# Fitting a nanobody to a helical protein surface

A tyrosine, able both to pack with its ring and to hydrogen bond with its hydroxyl, sits amid nonpolar and charged residues on the helices of our target, an NB-ARC and TPR domain protein from Lasallia pustulata. The binder is a 121-residue nanobody. Every structure here, and every verdict on whether binding gains, loses or holds steady, comes from computation rather than measurement.

Target sequence: MAEAEAMYRRALEGSEKAWGPEHTSTLDTVDNLGNLYNNQGKMAEAEAMYRRALEGYEKAWGPEHTSTLDTINKLGVLYADQGKMAEAEAMYRRALEGYEKAWGPR

Starting nanobody: EVKLVESGGGLVQPGGSLRLSCAASGRTLSLVLVGWYRQTPGKQRDLVAGIYVLDRPFYGDSVKGRFTISRDNTKNTVYLQMNSLKPEDTAVYYCAATRGFSPDPGDLAYWGQGTQVTVSS

Backbone model:
Amino acid sequence: MAEAEAMYRRALEGSEKAWGPEHTSTLDTVDNLGNLYNNQGKMAEAEAMYRRALEGYEKAWGPEHTSTLDTINKLGVLYADQGKMAEAEAMYRRALEGYEKAWGPR
Amino acid sequence: EVKLVESGGGLVQPGGSLRLSCAASGRTLSLVLVGWYRQTPGKQRDLVAGIYVLDRPFYGDSVKGRFTISRDNTKNTVYLQMNSLKPEDTAVYYCAATRGFSPDPGDLAYWGQGTQVTVSS
Repeated sequence: MAEAEAMYRRALEGSEKAWGPEHTSTLDTVDNLGNLYNNQGKMAEAEAMYRRALEGYEKAWGPEHTSTLDTINKLGVLYADQGKMAEAEAMYRRALEGYEKAWGPR
Repeated sequence: EVKLVESGGGLVQPGGSLRLSCAASGRTLSLVLVGWYRQTPGKQRDLVAGIYVLDRPFYGDSVKGRFTISRDNTKNTVYLQMNSLKPEDTAVYYCAATRGFSPDPGDLAYWGQGTQVTVSS
């Protein structure tokens, strides 16, 4: 866990230097760091990372792109893990509606 | 951190019914998709049915109308009711889950060990 965090932080620094803080490759690393914080139970840090990734993906690709919808879903998952079920439901509903619009129901 | 255990497989005659269960344990409240997949020898795992959070089910074409997926959140268990079984339904059935929303087998994070369903001729 600590070794993985150090690796992702180095990758984030490298991506920010190479591409800037809002480039989608940088945002992929931000997302991964959010996943790590979530797995460690560091909910506030995870939320900060996911919100940064969401904002960037919305700007880069729009509100219904797969990366945007996946990040909305991860916020829902984070809220569900905290027992914040109303917030989780709002996020899940948004993600599922976008998914159904983009790929249709199966 | 999530464990899935299937049960309910077995031998059944054509036209018969079986009910599979997938019991989940661990950090389960945030599982977005739980699904059933099946595999015959030499083939890839194929989607049978899935259920998203907010009780949104979906089905593969070959089972629609015959199989029903459902969830009991109080028991952290997903069920697959299989009716009108055919020899072609013979396979190992796997429960799988993810915190993402892609149902593609390659995108699933958690898998059960599988339960055999055999529809005898």

Numbering runs sequentially along each chain, without an antibody scheme. At the outset, the nanobody's first binding loop, CDR1, meets target V77, D81 and the tyrosine, Y92. CDR2 lies along the target from E89 to E100, and CDR3 reaches target N73, V77 and Y99. All substitutions are in the nanobody, and each mutant is built on and compared with the current lead, the best design so far.

## 1. R27Y

Q: R27 in CDR1 lies against target D81 and forms a salt bridge with it. What does R27Y do?

A: Predicted binding is weaker, and the starting design stays. The mutant cannot be placed reliably, but a neutral ring cannot form a salt bridge, which plausibly explains the loss.

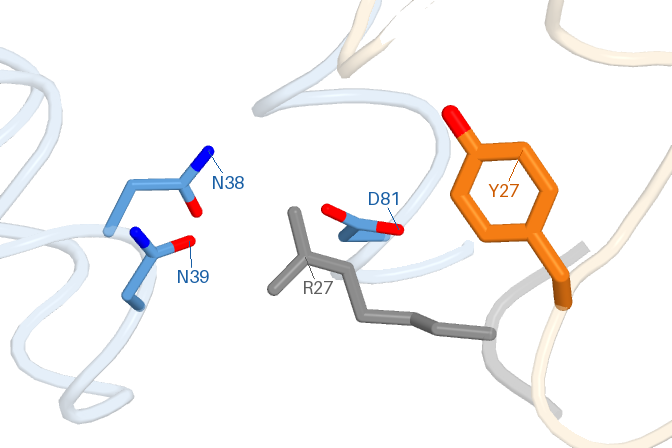
R27Y laid onto the earlier pose, with the old side chain gray, the new one orange, and target N38, N39 and D81 blue. Throughout, dashed lines are the polar contacts of just the one model drawn; the text goes by what most predictions agree on, which may be fewer bonds.

## 2. F58G/R99S

Q: F58 in CDR2 has no steady target contact, while R99 in CDR3 touches target V77 and makes a backbone hydrogen bond to target N73. How does F58G/R99S fare?

A: It ranks lower and is dropped, its pose uncertain. Serine may be too short to reach target V77, or glycine may loosen CDR2.

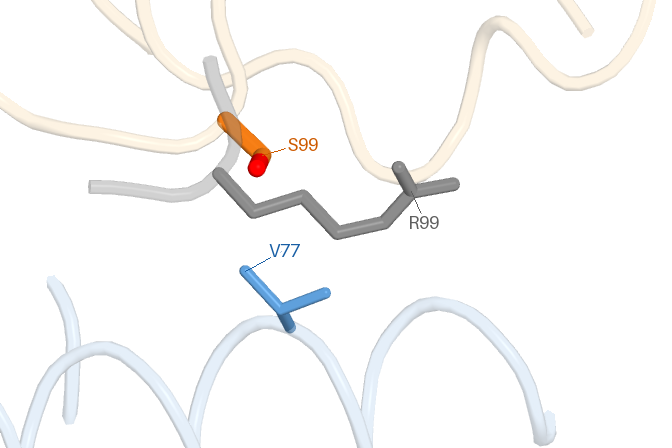
R99S beside target V77.

## 3. P57I/L108M

Q: Neither P57 in CDR2 nor L108 in CDR3 consistently touches the target. Does P57I/L108M matter?

A: The modelled interface improves, and this mutant becomes the current lead. Neither new side chain makes steady contact, so the contacts leave the gain unexplained. An effect on loop shape is possible.

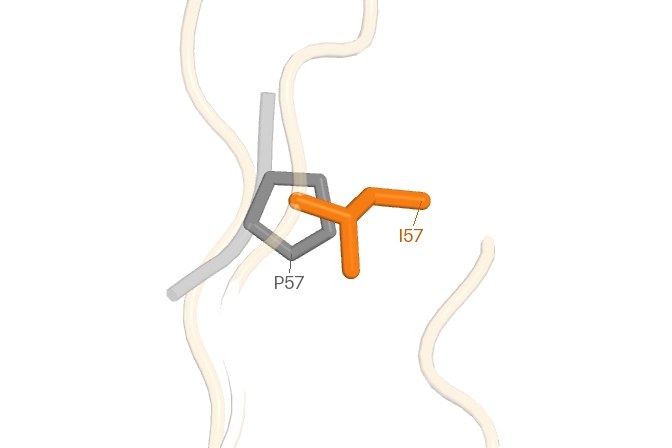
P57I, with no target residue close enough to draw.

## 4. L54T/F58Y

Q: L54 in CDR2 rests against target E89, Y92, R93 and L96, whereas F58 has no regular partner. What follows from L54T/F58Y?

A: Predicted binding is far weaker, so the current lead stays. No dependable pose emerges. Threonine, shorter and more polar, may fail to cover leucine's patch of helix, though this pair alone cannot assign blame.

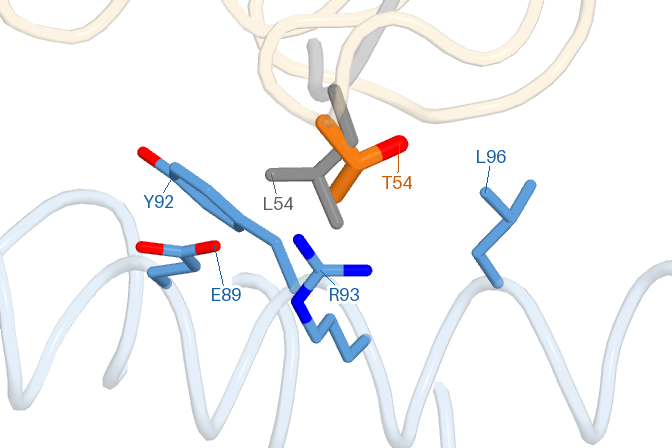
L54T with target E89, Y92, R93 and L96.

## 5. R56K/G100T

Q: R56 in CDR2 contacts target E100 and forms a salt bridge with it, while G100 in CDR3 grazes target N73. Where does R56K/G100T land?

A: It ranks higher, and both substitutions are carried forward. K56 keeps the salt bridge and leans on target L96, T100 still only brushes target N73, and binder F101 gains contact with target Y92. Lysine may fit its surroundings better, or threonine may steady the neighbouring ring.

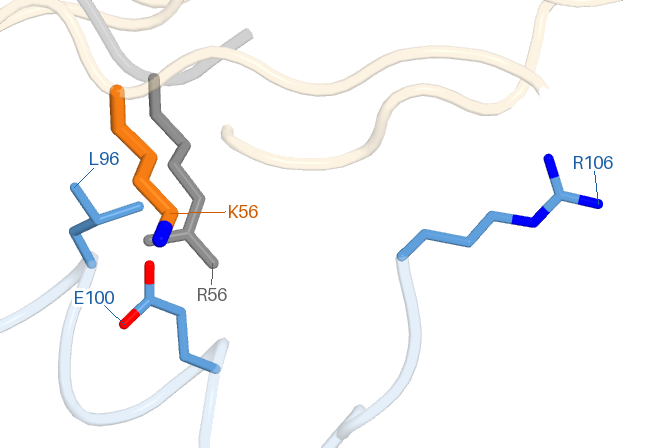
R56K with target L96, E100 and R106.

## 6. F101D

Q: F101 in CDR3 nestles among target N73, Y92, A95, L96 and Y99. What is the effect of F101D?

A: It is predicted to destabilize the complex greatly and is discarded. Its placement is unresolved. Aspartate probably sacrifices the ring's packing while bringing a charge to a largely nonpolar patch, where shedding water is costly.

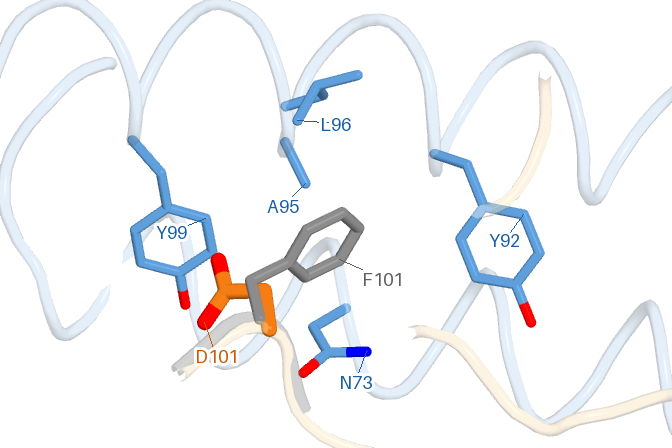
F101D laid onto the earlier pose, with target N73, Y92, A95, L96 and Y99.

## 7. S30W/T100N

Q: S30 in CDR1 touches target V77 and hydrogen bonds to target D81, while T100 skims target N73. What happens with S30W/T100N?

A: The modelled interface deteriorates sharply, and neither substitution is kept. No convincing pose is found. Tryptophan may be too bulky for serine's place, although asparagine could contribute.

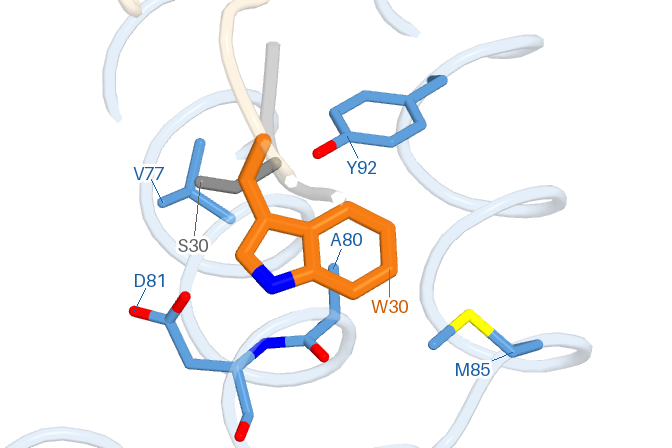
S30W with target V77, A80, D81, M85 and Y92.

## 8. R27H/L54V

Q: R27 pairs with target D81, and L54 now lies against target E89 and R93. How does R27H/L54V compare?

A: It ranks far lower and is set aside, with no trustworthy pose. Mostly neutral histidine would be a poor salt bridge partner, and valine has less reach than leucine. Either could be responsible.

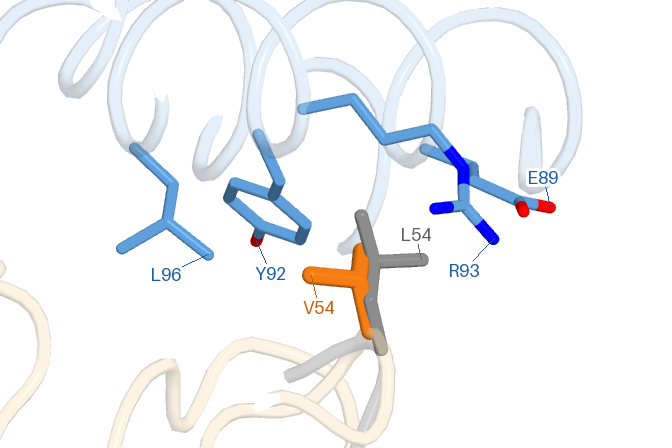
L54V with target E89, Y92, R93 and L96.

## 9. S30N/V32Y

Q: Within CDR1, S30 meets target V77 and D81, and V32 sits against target Y92. What does S30N/V32Y bring?

A: The pair is predicted to impair binding severely, and the current lead stands. The binding geometry is uncertain, but both side chains grow, so crowding against the helices is a reasonable guess.

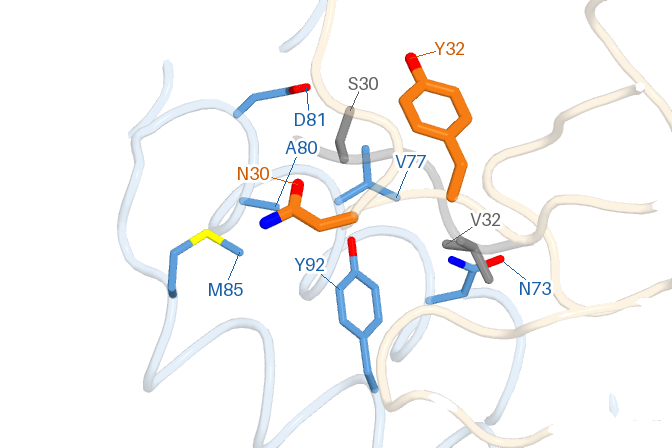
S30N/V32Y laid onto the earlier pose, with target residues including V77, D81 and Y92.

## 10. V32H/S102W

Q: V32 contacts target Y92, and S102 in CDR3 contacts target W103. What comes of V32H/S102W?

A: Predicted binding is much weaker, and the mutant is abandoned. It adopts no clear pose. Rings replace small side chains at both positions, and perhaps one or both lack room.

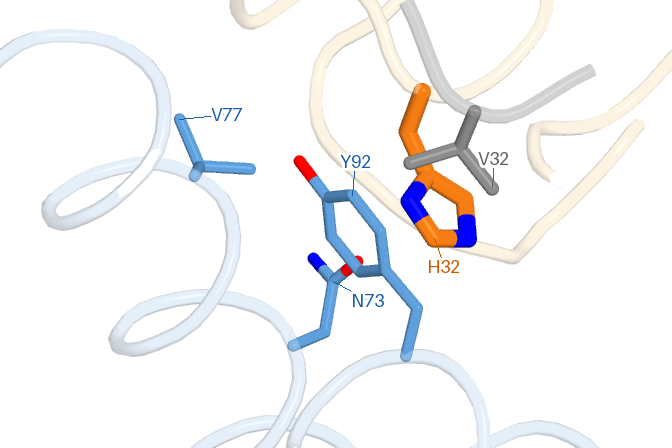
V32H with target N73, V77 and Y92.

## 11. P103R

Q: The nanobody's P103, in CDR3, rests on the target's W103. What should we expect of P103R?

A: It is predicted to stabilize the complex and joins the current lead. R103 still lies against target W103, while approaching the like charge of target R106. Arginine's flat guanidinium group often suits aromatic rings, and removing proline frees the backbone. Either effect might outweigh the repulsion.

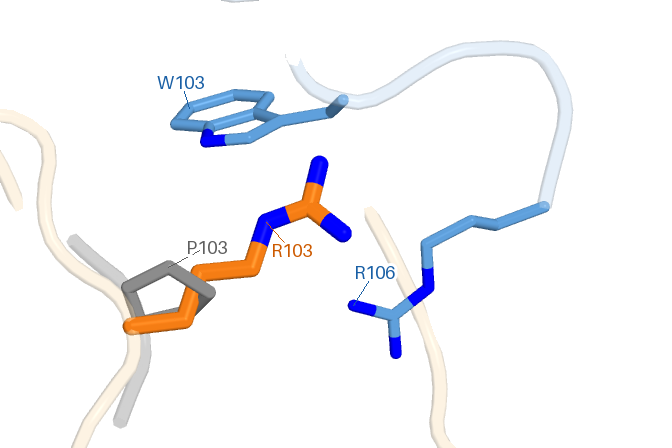
P103R with target W103 and R106.

## 12. F101V

Q: F101 now touches target N73, Y92, A95, L96, Y99 and W103. How does F101V perform?

A: It ranks far lower, so phenylalanine stays. Of those target partners, valine retains only L96 and Y99. Binder Y52 also gains contact with target L96 as K56 loses it. Together with F101D, this suggests that the patch needs a broad side chain as well as a nonpolar one.

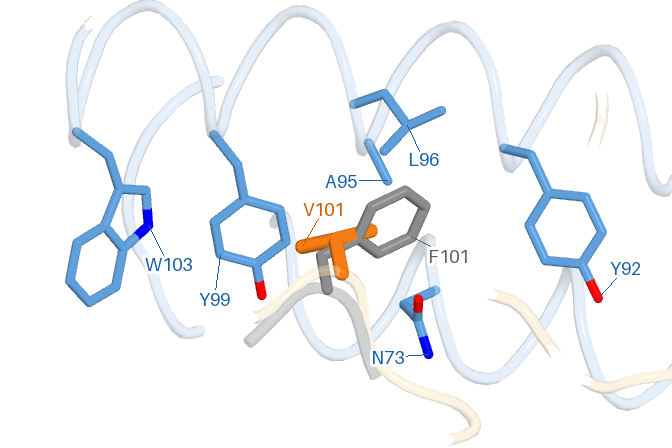
F101V with target N73, Y92, A95, L96, Y99 and W103.

## 13. Y52F/F58Y

Q: In CDR2, Y52 leans on target W103 and F58 lacks a steady contact. What results from Y52F/F58Y?

A: Predicted binding is about the same, and the current lead is retained. F52 still meets target W103, suggesting that this contact needs no hydroxyl. Y58 hydrogen bonds to target E100 and touches target W103 and R106, while L54 picks up target L96. These added contacts bring no evident net benefit.

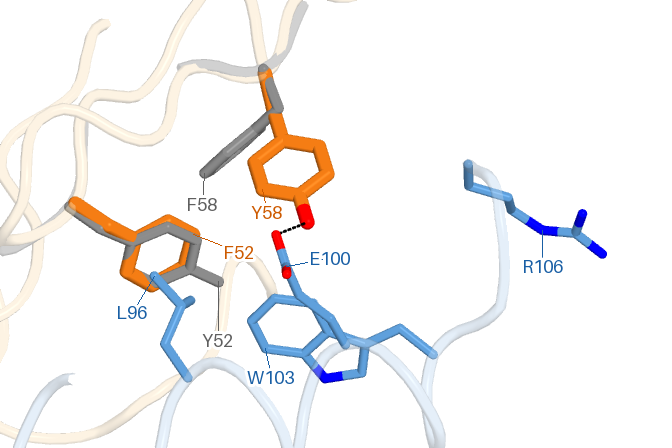
Y52F/F58Y with target L96, E100, W103 and R106.

## 14. S30T

Q: S30 touches target V77, hydrogen bonds to target D81 and now has a backbone hydrogen bond to target Y92. What does the extra methyl group of S30T do?

A: The modelled interface deteriorates, and serine is kept. T30 contacts target V77, A80 and D81 but makes neither hydrogen bond, and R27 loses its packing against target D81. The methyl seems to disturb a close polar fit, consistent with the earlier mutants carrying larger residues here.

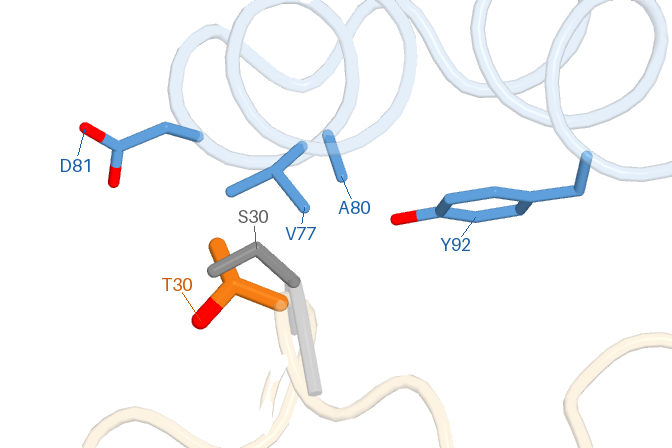
S30T with target V77, A80, D81 and Y92.

## 15. L29I/R99H

Q: L29 in CDR1 lightly brushes target A80 and M85. R99 lies on target V77, with a backbone hydrogen bond to target N73. What about L29I/R99H?

A: Predicted binding is far weaker, and the pair is dropped. I29 settles against target M85. H99 keeps the backbone bond but leaves target V77, and S30 loses its backbone bond to target Y92. These losses may explain the result, though neither substitution is isolated.

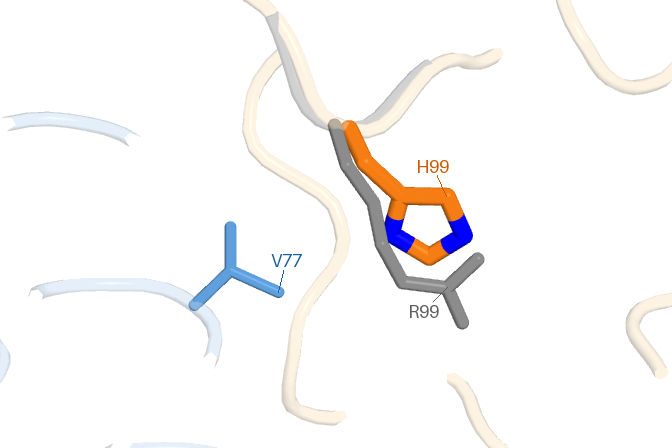
R99H beside target V77.

## 16. F58Y

Q: F58 still has no lasting target contact. What does F58Y do alone?

A: The ranking is essentially unchanged, so F58 stays. Y58 makes no steady contact here, unlike when paired with Y52F. Its neutrality points to L54T as the likelier problem in mutant 4, although that was built on an earlier lead.

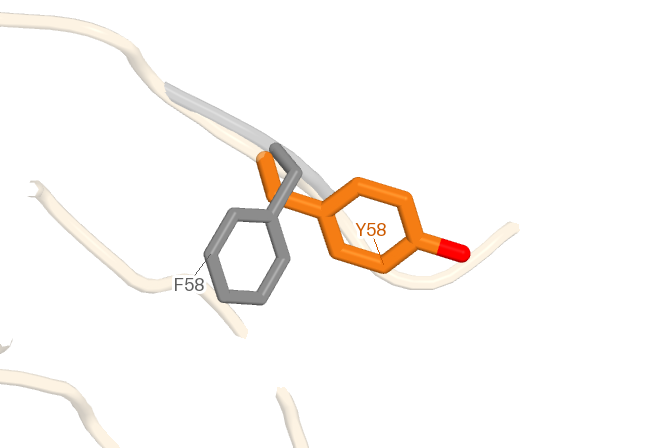
F58Y, with no target residue near enough to show.

## 17. S30R/L54F

Q: S30 engages target V77, D81 and Y92, while L54 covers target E89, Y92 and R93. How does the complex respond to S30R/L54F?

A: The pair is predicted to destabilize it severely and is rejected. The nanobody cannot be positioned with confidence. Arginine could in principle pair with target D81, but probably lacks room where even threonine is disfavored. Phenylalanine may add crowding of its own.

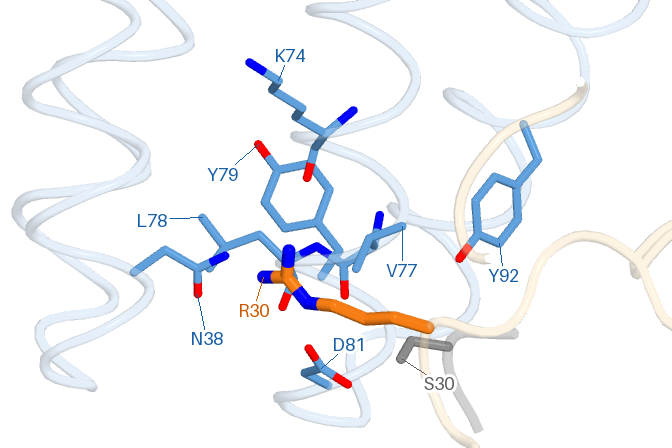
S30R laid onto the earlier pose, with target residues including K74, V77, D81 and Y92.

## 18. Y52E

Q: Y52 lies against target W103. What is the verdict on Y52E?

A: Predicted binding holds roughly level, and the current lead remains. E52 trades that contact for a salt bridge with target R106. The same target arginine gains a backbone hydrogen bond with F101, and binder R103 touches it and hydrogen bonds to its backbone. Meanwhile, S30 loses its backbone bond to target Y92, and F101 leaves target A95. Gains and losses appear to cancel.

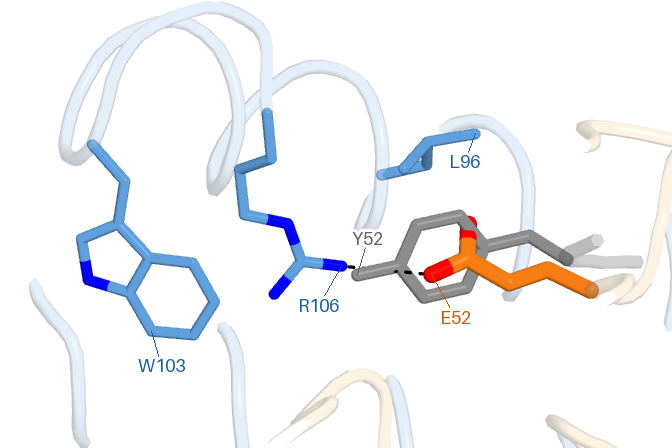
Y52E with target L96, W103 and R106.

## What this target wants

The best design is mutant 11, which carries R56K/P57I/G100T/P103R/L108M. It ranks far higher than the start, and its interface is predicted with moderate confidence.

Final sequence: EVKLVESGGGLVQPGGSLRLSCAASGRTLSLVLVGWYRQTPGKQRDLVAGIYVLDKIFYGDSVKGRFTISRDNTKNTVYLQMNSLKPEDTAVYYCAATRTFSRDPGDMAYWGQGTQVTVSS

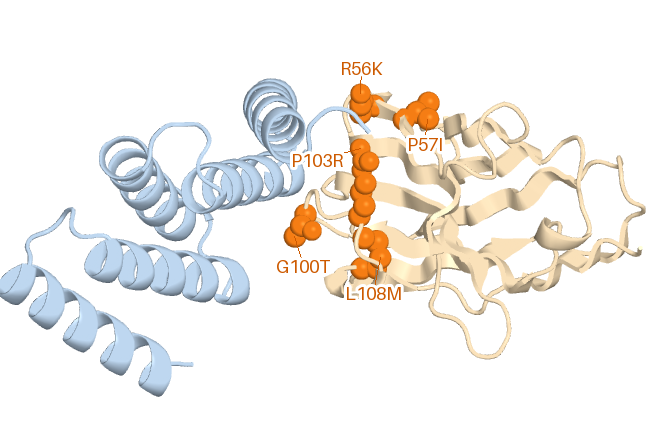
The final complex, with the target pale blue, the nanobody pale orange, and side chains that differ from the start as orange spheres.

In CDR3, the predictions favor a broad aromatic side chain at binder position 101, spanning the patch around target Y92, L96 and Y99. They also favor arginine at 103 against target W103 and, on evidence from paired substitutions only, arginine at 99 against target V77.

In CDR1, they favor arginine at 27 and a small hydrogen-bonding serine at 30, both facing target D81. A compact valine at 32 appears to suit target Y92, though it is never changed alone.

In CDR2, paired substitutions suggest keeping leucine at 54 along the helix, and a positive residue at 56 maintains the modelled salt bridge to target E100. Position 52 accepts an aromatic ring or glutamate, and 58 accepts phenylalanine or tyrosine. The predicted gains from R56K/G100T and P57I/L108M belong to each pair as a whole.

The predictions argue against shrinking or charging binder position 101, removing the positive charge at 27, and enlarging 30, even by a methyl group.